The target was small nuclear ribonucleoprotein G from Amniota.

Target sequence: MSKAHPPELKKFMDKKLSLKLNGGRHVQGILRGFDPFMNLVIDECVEMAPGGQQNNIGMVVIRGNSIIMLEALERV

Starting nanobody, numbered sequentially along the chain: QLQLVESGGGLVQAGGSMRLSCAASGTISDYLPGWHRQAPGKQRELVAKIFYDFIKYDDSVKGRFTISRDNTKNTVYLQMNSLKVEDTAVYYCAAGEYDGGVETYWGQGTQVTVSS

Backbone model:
């Protein structure tokens, strides 16, 4: 699946992102870092459950291969 | 299942240095590794985390401690300089799974004792 390149990710540093993941998972959080394979360190990560429930999962690494869509929720 | 083994702890005089090592049974770069510590009677607290170019330190150790990794050895290090008595604690290596929550795997811990 098409994903942002690392230089494009740099402009998203410290910005709140919305991520659509494999398996219908949806998370939001703040981009704190990334590697060349688009694996992301997401801080204050919240998982958006079906029915509107939000689960705080803290700081995590999201695998690049799991990302279907990435969207900034604030100006970059 | 990832297993983590700490080493390098011991007794050191205040102002001294010590290097901790955390050997992993698998590819440590597939996880978000870091160091935590727990002093007697206190809650376990984060010391440092590392992922690629991202590094986070607790404010109490910034400028004194350095986290690093050697992916060819599946090992994460904590170099501790200018040690203080307050750094006395059991130090734990820990790692979180990709796409998971907080720390999933923990080592058994290694004691660091800083004497004045």
């Amino acid at each position: 699946m098409s994903k942002a390149h690392p230089p494009e990710l740099k402009k998203f540093m410290d910005k709140k992102l919305s991520l659509k993941l494999n398996g219908g998972r949806h998370v939001q959080g703040i981009l704190r870092g990334f590697d060349p394979f688009m694996n992301l360190v997401i801080d204050e990560c919240v998982e958006m459950a079906p029915g509107g429930q939000q689960n705080n999962i803290g700081m995590v690494v999201i695998r690049g291969n799991s990302i279907i869509m990435l969207e900034a929720l604030e100006r970059v | 299942q990832l297993q983590l083994v700490e080493s390098g702890g011991g007794l050191v005089q205040a102002g001294g240095s010590m290097r901790l090592s955390c050997a992993a049974s698998g590819t440590i770069s597939d996880y978000l590794p870091g160091w935590h510590r727990q002093a007697p009677g206190k809650q376990r607290e984060l010391v440092a985390k590392i992922f690629y170019d991202f590094i986070k330190y607790d404010d109490s150790v910034k400028g004194r401690f350095t986290i690093s990794r050697d992916n060819t050895k599946n090992t994460v290090y904590l170099q501790m300089n200018s040690l203080k008595v307050e750094d006395t604690a059991v130090y734990y290596c820990a790692a979180g799974e990709y796409d998971g929550g907080v720390e999933t795997y923990w080592g058994q811990g290694t004691q660091v004792t800083v004497s004045s």

Nothing was tested at the bench; all structures and effects on binding were computed predictions.

## Design 1: K49R, D99G, V102L

K49R in the binder's CDR2, with D99G and V102L in CDR3, reduced predicted binding. D99 had hydrogen-bonded through its backbone to target R25 and V61, and through its side chain to target S66 and the R63 backbone, whereas K49 and V102 only grazed the target. The variant could not be placed reliably, perhaps because glycine removed the carboxylate and loosened the loop. The starting nanobody remained the template, the best design so far.

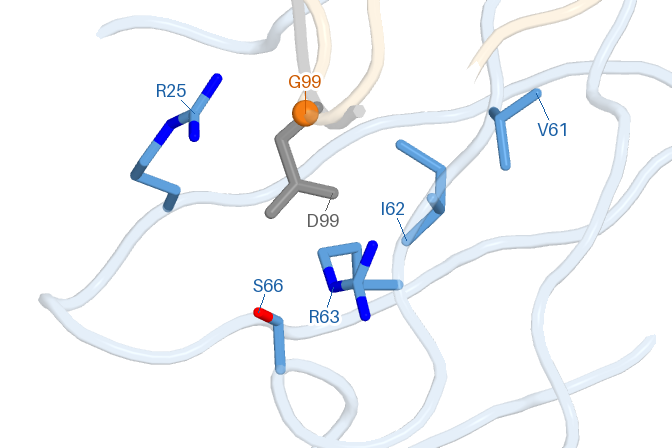
Binder swap D99G, with the old side chain in gray, the new residue in orange and target R25, V61, I62, R63 and S66 in blue. These views use one predicted model apiece and draw its polar contacts as dashes; the text follows the consensus of the predictions, so the two can differ.

## Design 2: Y52S, Y98L, G100D

Y52S in CDR2, with Y98L and G100D in CDR3, improved predicted binding. S52 gave up the tyrosine's packing against target D35 and P36, L98 kept the contacts with target V61 and R63, and D100 only brushed target R25 and V60.

Elsewhere, binder K49 now lay against target M59 and hydrogen-bonded to its backbone, binder F54 traded target M59 for G33, and binder F51 lost target D35 and V41. Leucine plausibly suited the valine and the arginine's aliphatic stem, but no single swap could be credited. All three entered the template.

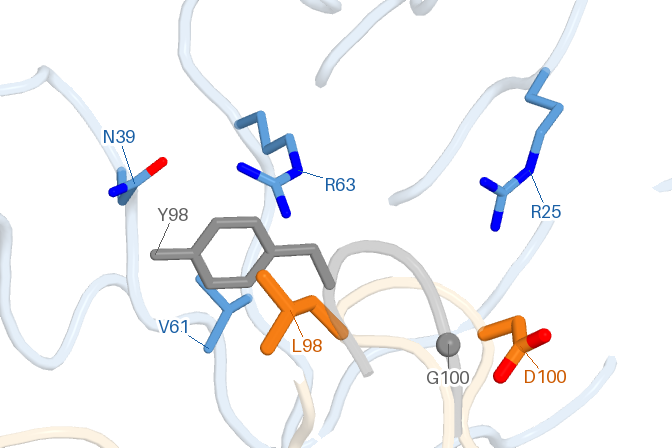
Y98L and G100D, with target R25, N39, V61 and R63.

## Design 3: F54V, D99W

Pairing F54V in CDR2 with D99W gave a predicted loss. F54 had covered target G33, F34 and V41, while the smaller valine met R32 and V41. W99 rested against target R25 in place of the aspartate's backbone hydrogen bond. Binder F51 regained target V41, but the new packing apparently did not make up for what was lost.

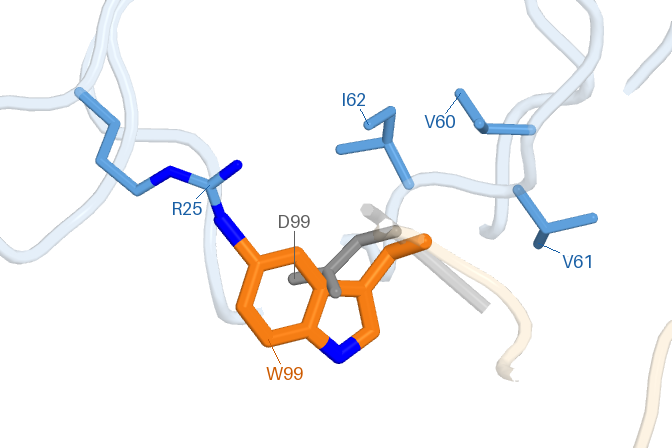
D99W beside target R25, V60, V61 and I62.

## Design 4: L32I, D99Y, G101F

L32I in CDR1, with D99Y and G101F in CDR3, came out far behind in the prediction. L32 had sat against target M59 and V60, and G101 had skimmed target I57 and V60. No dependable binding mode emerged. Two new aromatic rings may have crowded CDR3 against the target's strands.

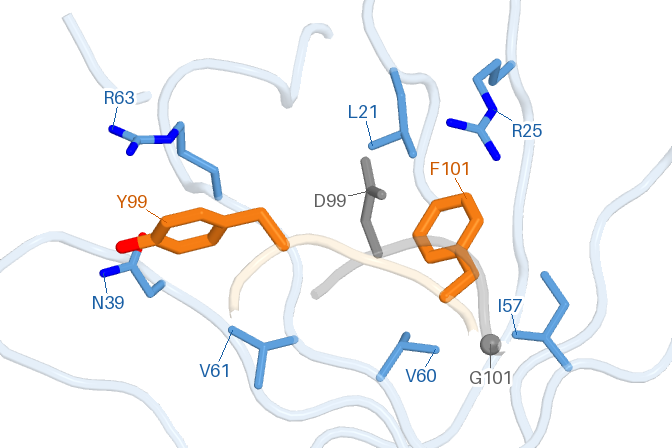
D99Y and G101F near target R25, I57, V60, V61 and R63.

## Design 5: K56Y, L98I, D99L

K56Y in CDR2, with L98I and D99L, was predicted to weaken binding greatly. K56 had formed a salt bridge with target D43 and leaned on target M59, using both its charge and its hydrocarbon stem. Tyrosine could not supply that charge, but with the complex unresolved, the cause stayed uncertain.

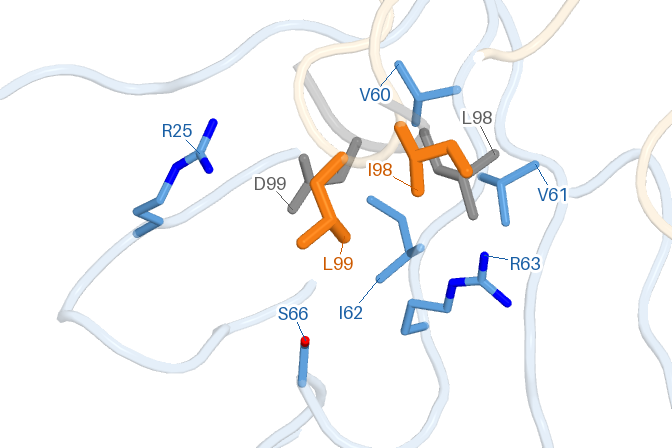
D99L and L98I among target R25, V61, R63 and S66.

## Design 6: F51K, I55V, D99I

A large predicted loss followed F51K and I55V in CDR2 together with D99I. F51 had contacted target N39 and V61, while I55 had no lasting partner. The variant found no convincing position, possibly because it put a charge beside the target's valine while also stripping position 99 of its polar side chain.

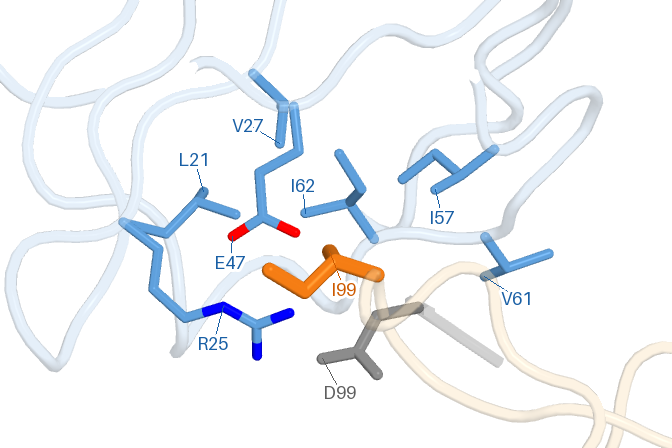
D99I with target L21, R25, V27, V61 and I62.

## Design 7: F54Y, L98E

F54Y with L98E was predicted to be very harmful, leaving no trustworthy model of the complex. Tyrosine added only a hydroxyl to the ring facing target G33, F34 and V41. Glutamate was the more drastic change: although target R63 offered an opposite charge, a carboxylate would probably replace leucine poorly against target V61.

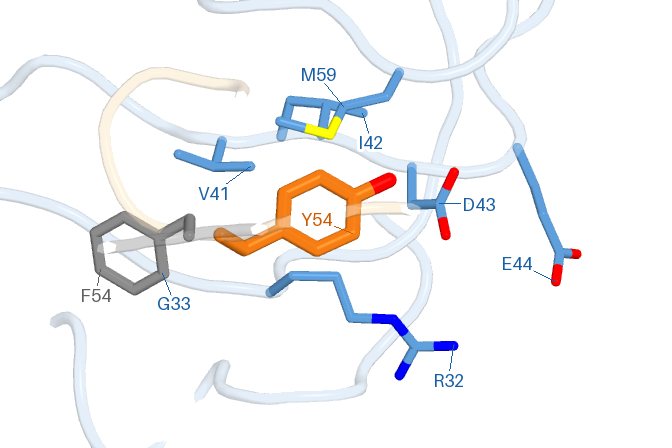
F54Y, laid onto the template's pose, with target R32, G33, V41 and D43.

## Design 8: F51I, D99E, D100L

With F51I, D99E and D100L, predicted binding was sharply reduced. The binder lost the ring that met target N39 and V61, lengthened the acid next to target R25, and turned a peripheral charge into a hydrophobic group. Its placement was too uncertain to show which change mattered.

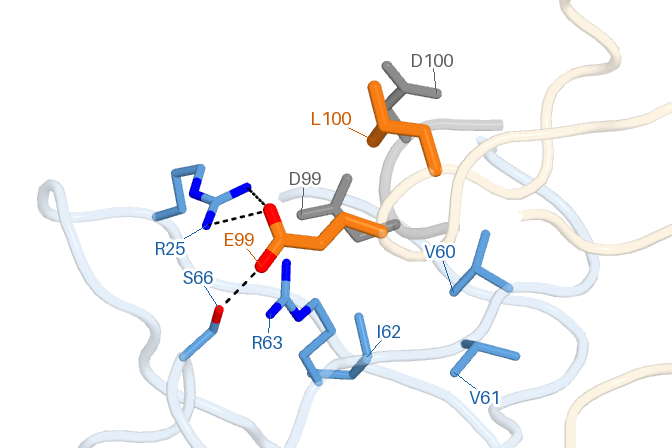
D99E and D100L near target R25, V60, R63 and S66.

## Design 9: F54W, L98F, D99L

The combination of F54W, L98F and D99L fell far behind in the prediction. It enlarged the side chains facing target V41 and V61 and made position 99 nonpolar. No clear docking resulted, so crowding and lost polar bonds were only possible explanations.

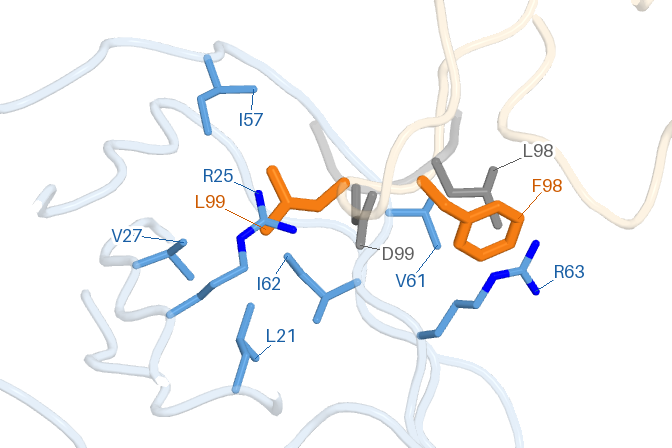
D99L and L98F beside target R25, V61, I62 and R63.

## Design 10: F54Q, D99E, G101M

F54Q, D99E and G101M were together predicted to weaken binding. Q54 exchanged the ring's contacts with target G33 and F34 for packing against target R32 and a hydrogen bond to its backbone, while keeping V41. E99 formed a salt bridge with target R25, hydrogen-bonded to target V61, R63 and S66, and lay against I62. M101 settled onto target I57 and V60, which glycine had hardly reached.

These contacts did not explain the loss: a richer-looking interface was not necessarily a better one.

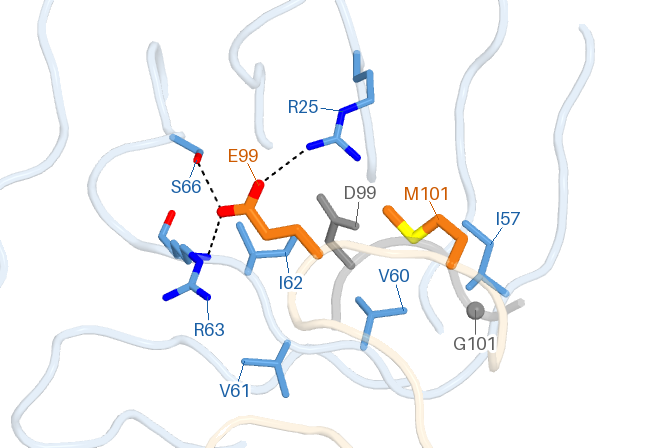
D99E and G101M with target R25, I57, V60, V61, R63 and S66.

## Design 11: F51L, L98W, D99L

F51L, L98W and D99L brought a large predicted loss. Binder F51 and L98 had both touched target V61, so shrinking one and enlarging the other may have spoiled their shared fit. The aspartate at 99 was also gone, and no reliable structure was available to separate these effects.

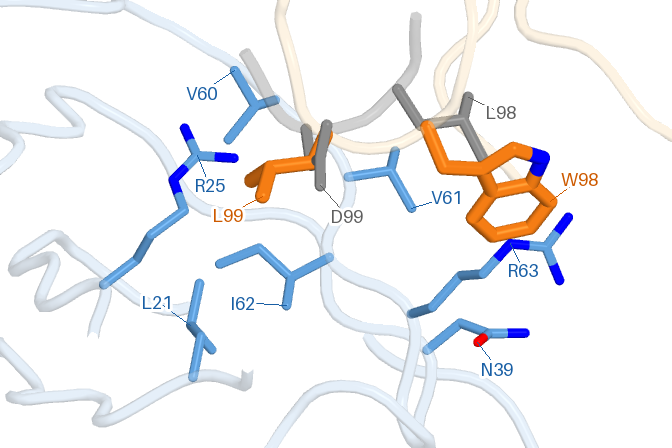
D99L and L98W near target R25, N39, V61 and R63.

## Design 12: L32I, L98T, G101K

Predicted binding was greatly reduced by L32I, L98T and G101K. The binder had no settled position even though D99 was retained. Its two leucines had lain along target M59, V60, V61 and R63, and their replacements, which branch closer to the backbone, may have fitted that stretch less well. K101 also added bulk and charge near target I57.

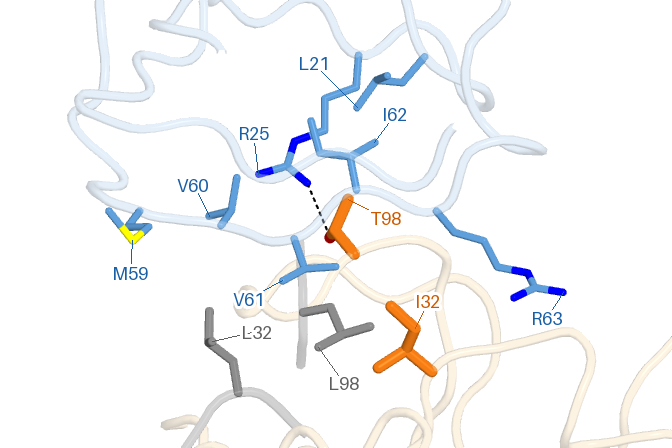
L98T and L32I along target M59, V60, V61 and R63.

## Design 13: L98F, D100W, G101D

The CDR3 swaps L98F, D100W and G101D were predicted to be strongly harmful. Of the original residues, only L98 had packed firmly, against target V61 and R63; the others just skirted target V60 and its neighbors. The complex could not be modelled with confidence. Added bulk or the loss of glycine's flexibility may have reshaped the loop.

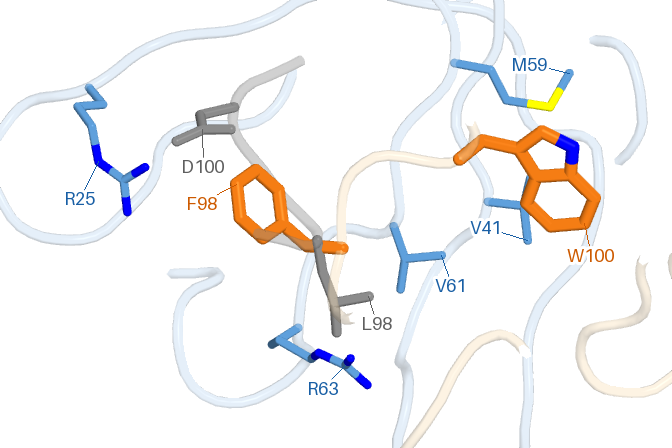
L98F and D100W with target R25, M59, V61 and R63.

## Design 14: P33M, F54Y

P33M in CDR1 with F54Y left predicted binding essentially unchanged, and the template was kept. Neither residue at 33 held a contact with the target. Y54 stayed on target G33 and V41 and touched R32 instead of F34. This apparent tolerance of tyrosine pointed to L98E as the likelier problem in design 7, although P33M could have masked a cost here.

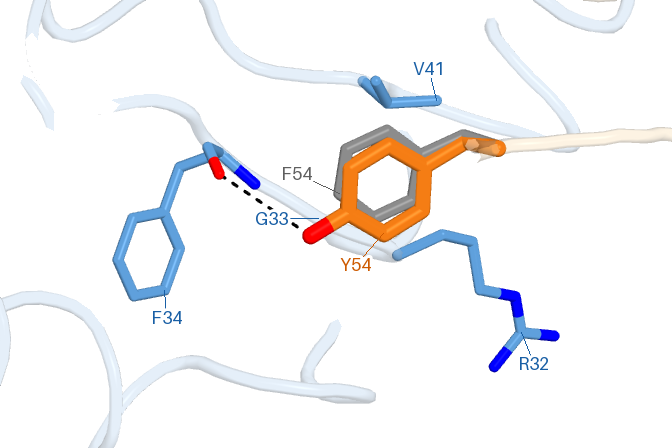
F54Y beside target R32, G33, F34 and V41.

## Design 15: P33M, E103P

P33M, this time with E103P in CDR3, produced a predicted gain. Neither position engaged the target consistently before or after, so contacts offered no explanation. Proline restricts the backbone and might have steadied CDR3 in a useful shape. Both swaps were carried into the template.

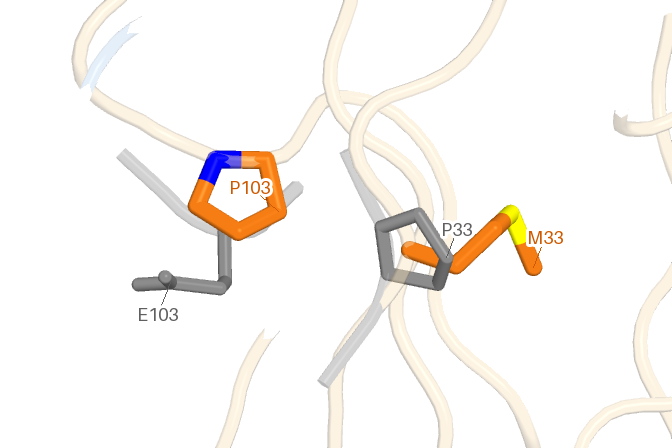
P33M and E103P, with no target residue close enough to draw.

## Design 16: K56N, L98Y, G101N

K56N, L98Y and G101N came out far behind the new template in the prediction, with no credible placement on the target. Tyrosine at 98 had met target V61 and R63 in the starting nanobody, so its size alone was an incomplete explanation. Losing the salt bridge from K56 to target D43, or the flexibility of G101, may have contributed.

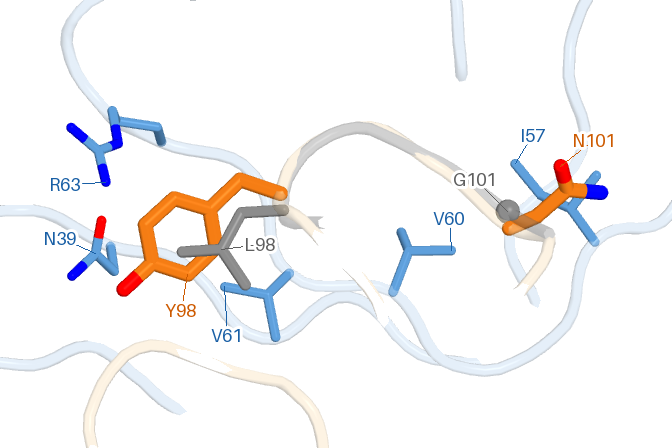
L98Y and G101N near target I57, V60, V61 and R63.

## Design 17: D53E, I55T, G96T

D53E and I55T in CDR2, with G96T in CDR3, were predicted to strengthen binding. Positions 53 and 96 made no persistent target contact in either form, and T55 only grazed target M59, as isoleucine had. The contacts left the gain unexplained, though an effect on loop shape was possible. All three swaps joined the template.

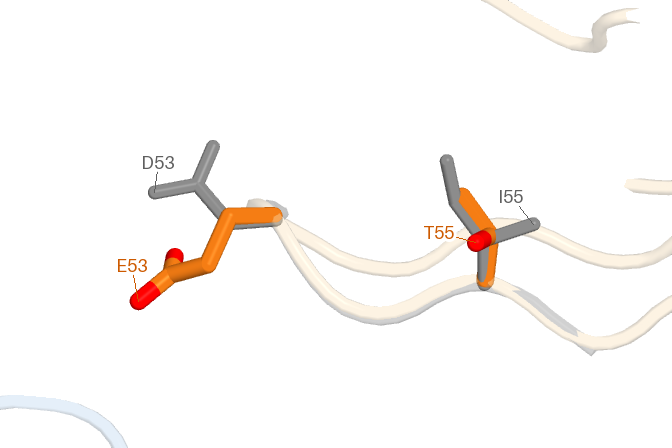
I55T and D53E, with no target residue near enough to be shown.

## Design 18: K56L, L98D, D99H

K56L, L98D and D99H caused a steep predicted loss. In the template, K56 paired with target D43, L98 covered target V61 and R63, and D99 hydrogen-bonded to target R25, V61, R63 and S66. Each swap changed the chemical character of an interface residue, which probably explained why no well-defined complex emerged.

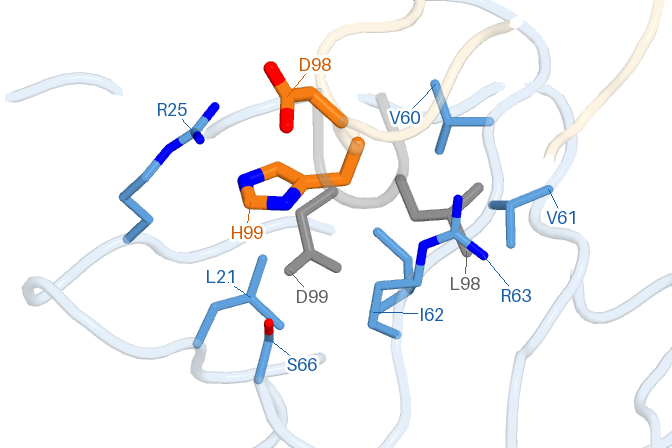
D99H and L98D among target R25, V61, R63 and S66.

## Design 19: L98Q, G101Q

L98Q with G101Q greatly reduced predicted binding. Q98 still lay against target V61 and R63 and added a hydrogen bond from its backbone to R63. Q101 reached beyond glycine's light touch to pack against target I57 and hydrogen-bond to target E47. Binder F51 and F54 also picked up target V41 and R32, respectively. The added contacts did not account for the loss, though burying a polar amide in leucine's place may have been costly.

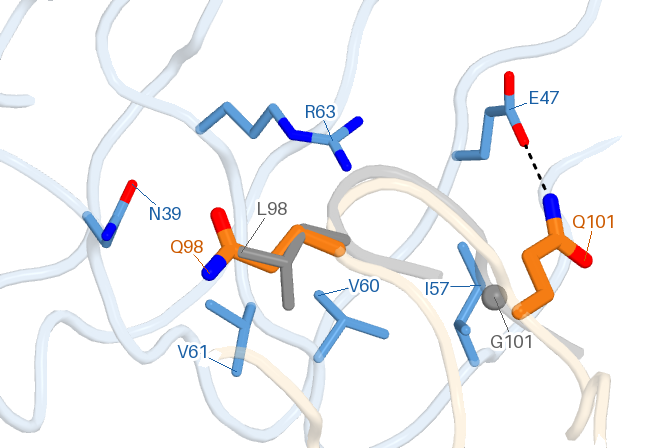
L98Q and G101Q with target E47, I57, V61 and R63.

## The final template

Design 17 was the best overall and came out far ahead of the starting nanobody in the prediction, with a confidently modelled interface. It carried P33M, Y52S, D53E, I55T, G96T, Y98L, G100D and E103P.

Final sequence: QLQLVESGGGLVQAGGSMRLSCAASGTISDYLMGWHRQAPGKQRELVAKIFSEFTKYDDSVKGRFTISRDNTKNTVYLQMNSLKVEDTAVYYCAATELDDGVPTYWGQGTQVTVSS

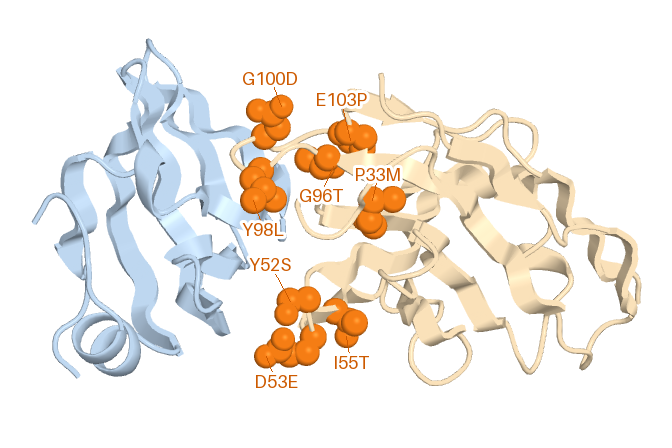
The whole final complex, with the target in pale blue, the binder in pale orange and side chains that differ from the start as orange spheres.

## What the predictions favored

The predictions favored hydrophobic packing across the target's strands: binder L32 on target M59, V60 and V61, binder F51 on target N39 and V61, and binder L98 on target V61 and R63. Position 54 appeared to suit phenylalanine or tyrosine, lying over target G33 and V41.

Polar contacts completed the interface. Binder K49 hydrogen-bonded to the backbone of target M59, binder K56 supplied a positive charge for target D43, and a short acid, binder D99, tied CDR3 to target R25, V61, R63 and the helical S66.

The predictions argued against replacing L98, whether with polar, charged, beta-branched or aromatic residues, and against replacing D99, even with glutamate. Designs that altered L32, F51, K56 or G101 also fell behind, although these swaps always came with others, so their individual costs remained unknown. Extra contacts were a poor guide. Once L98 was in place, the predicted gains came from leaving the main contact residues alone and varying nearby loop positions that touched the target little or not at all.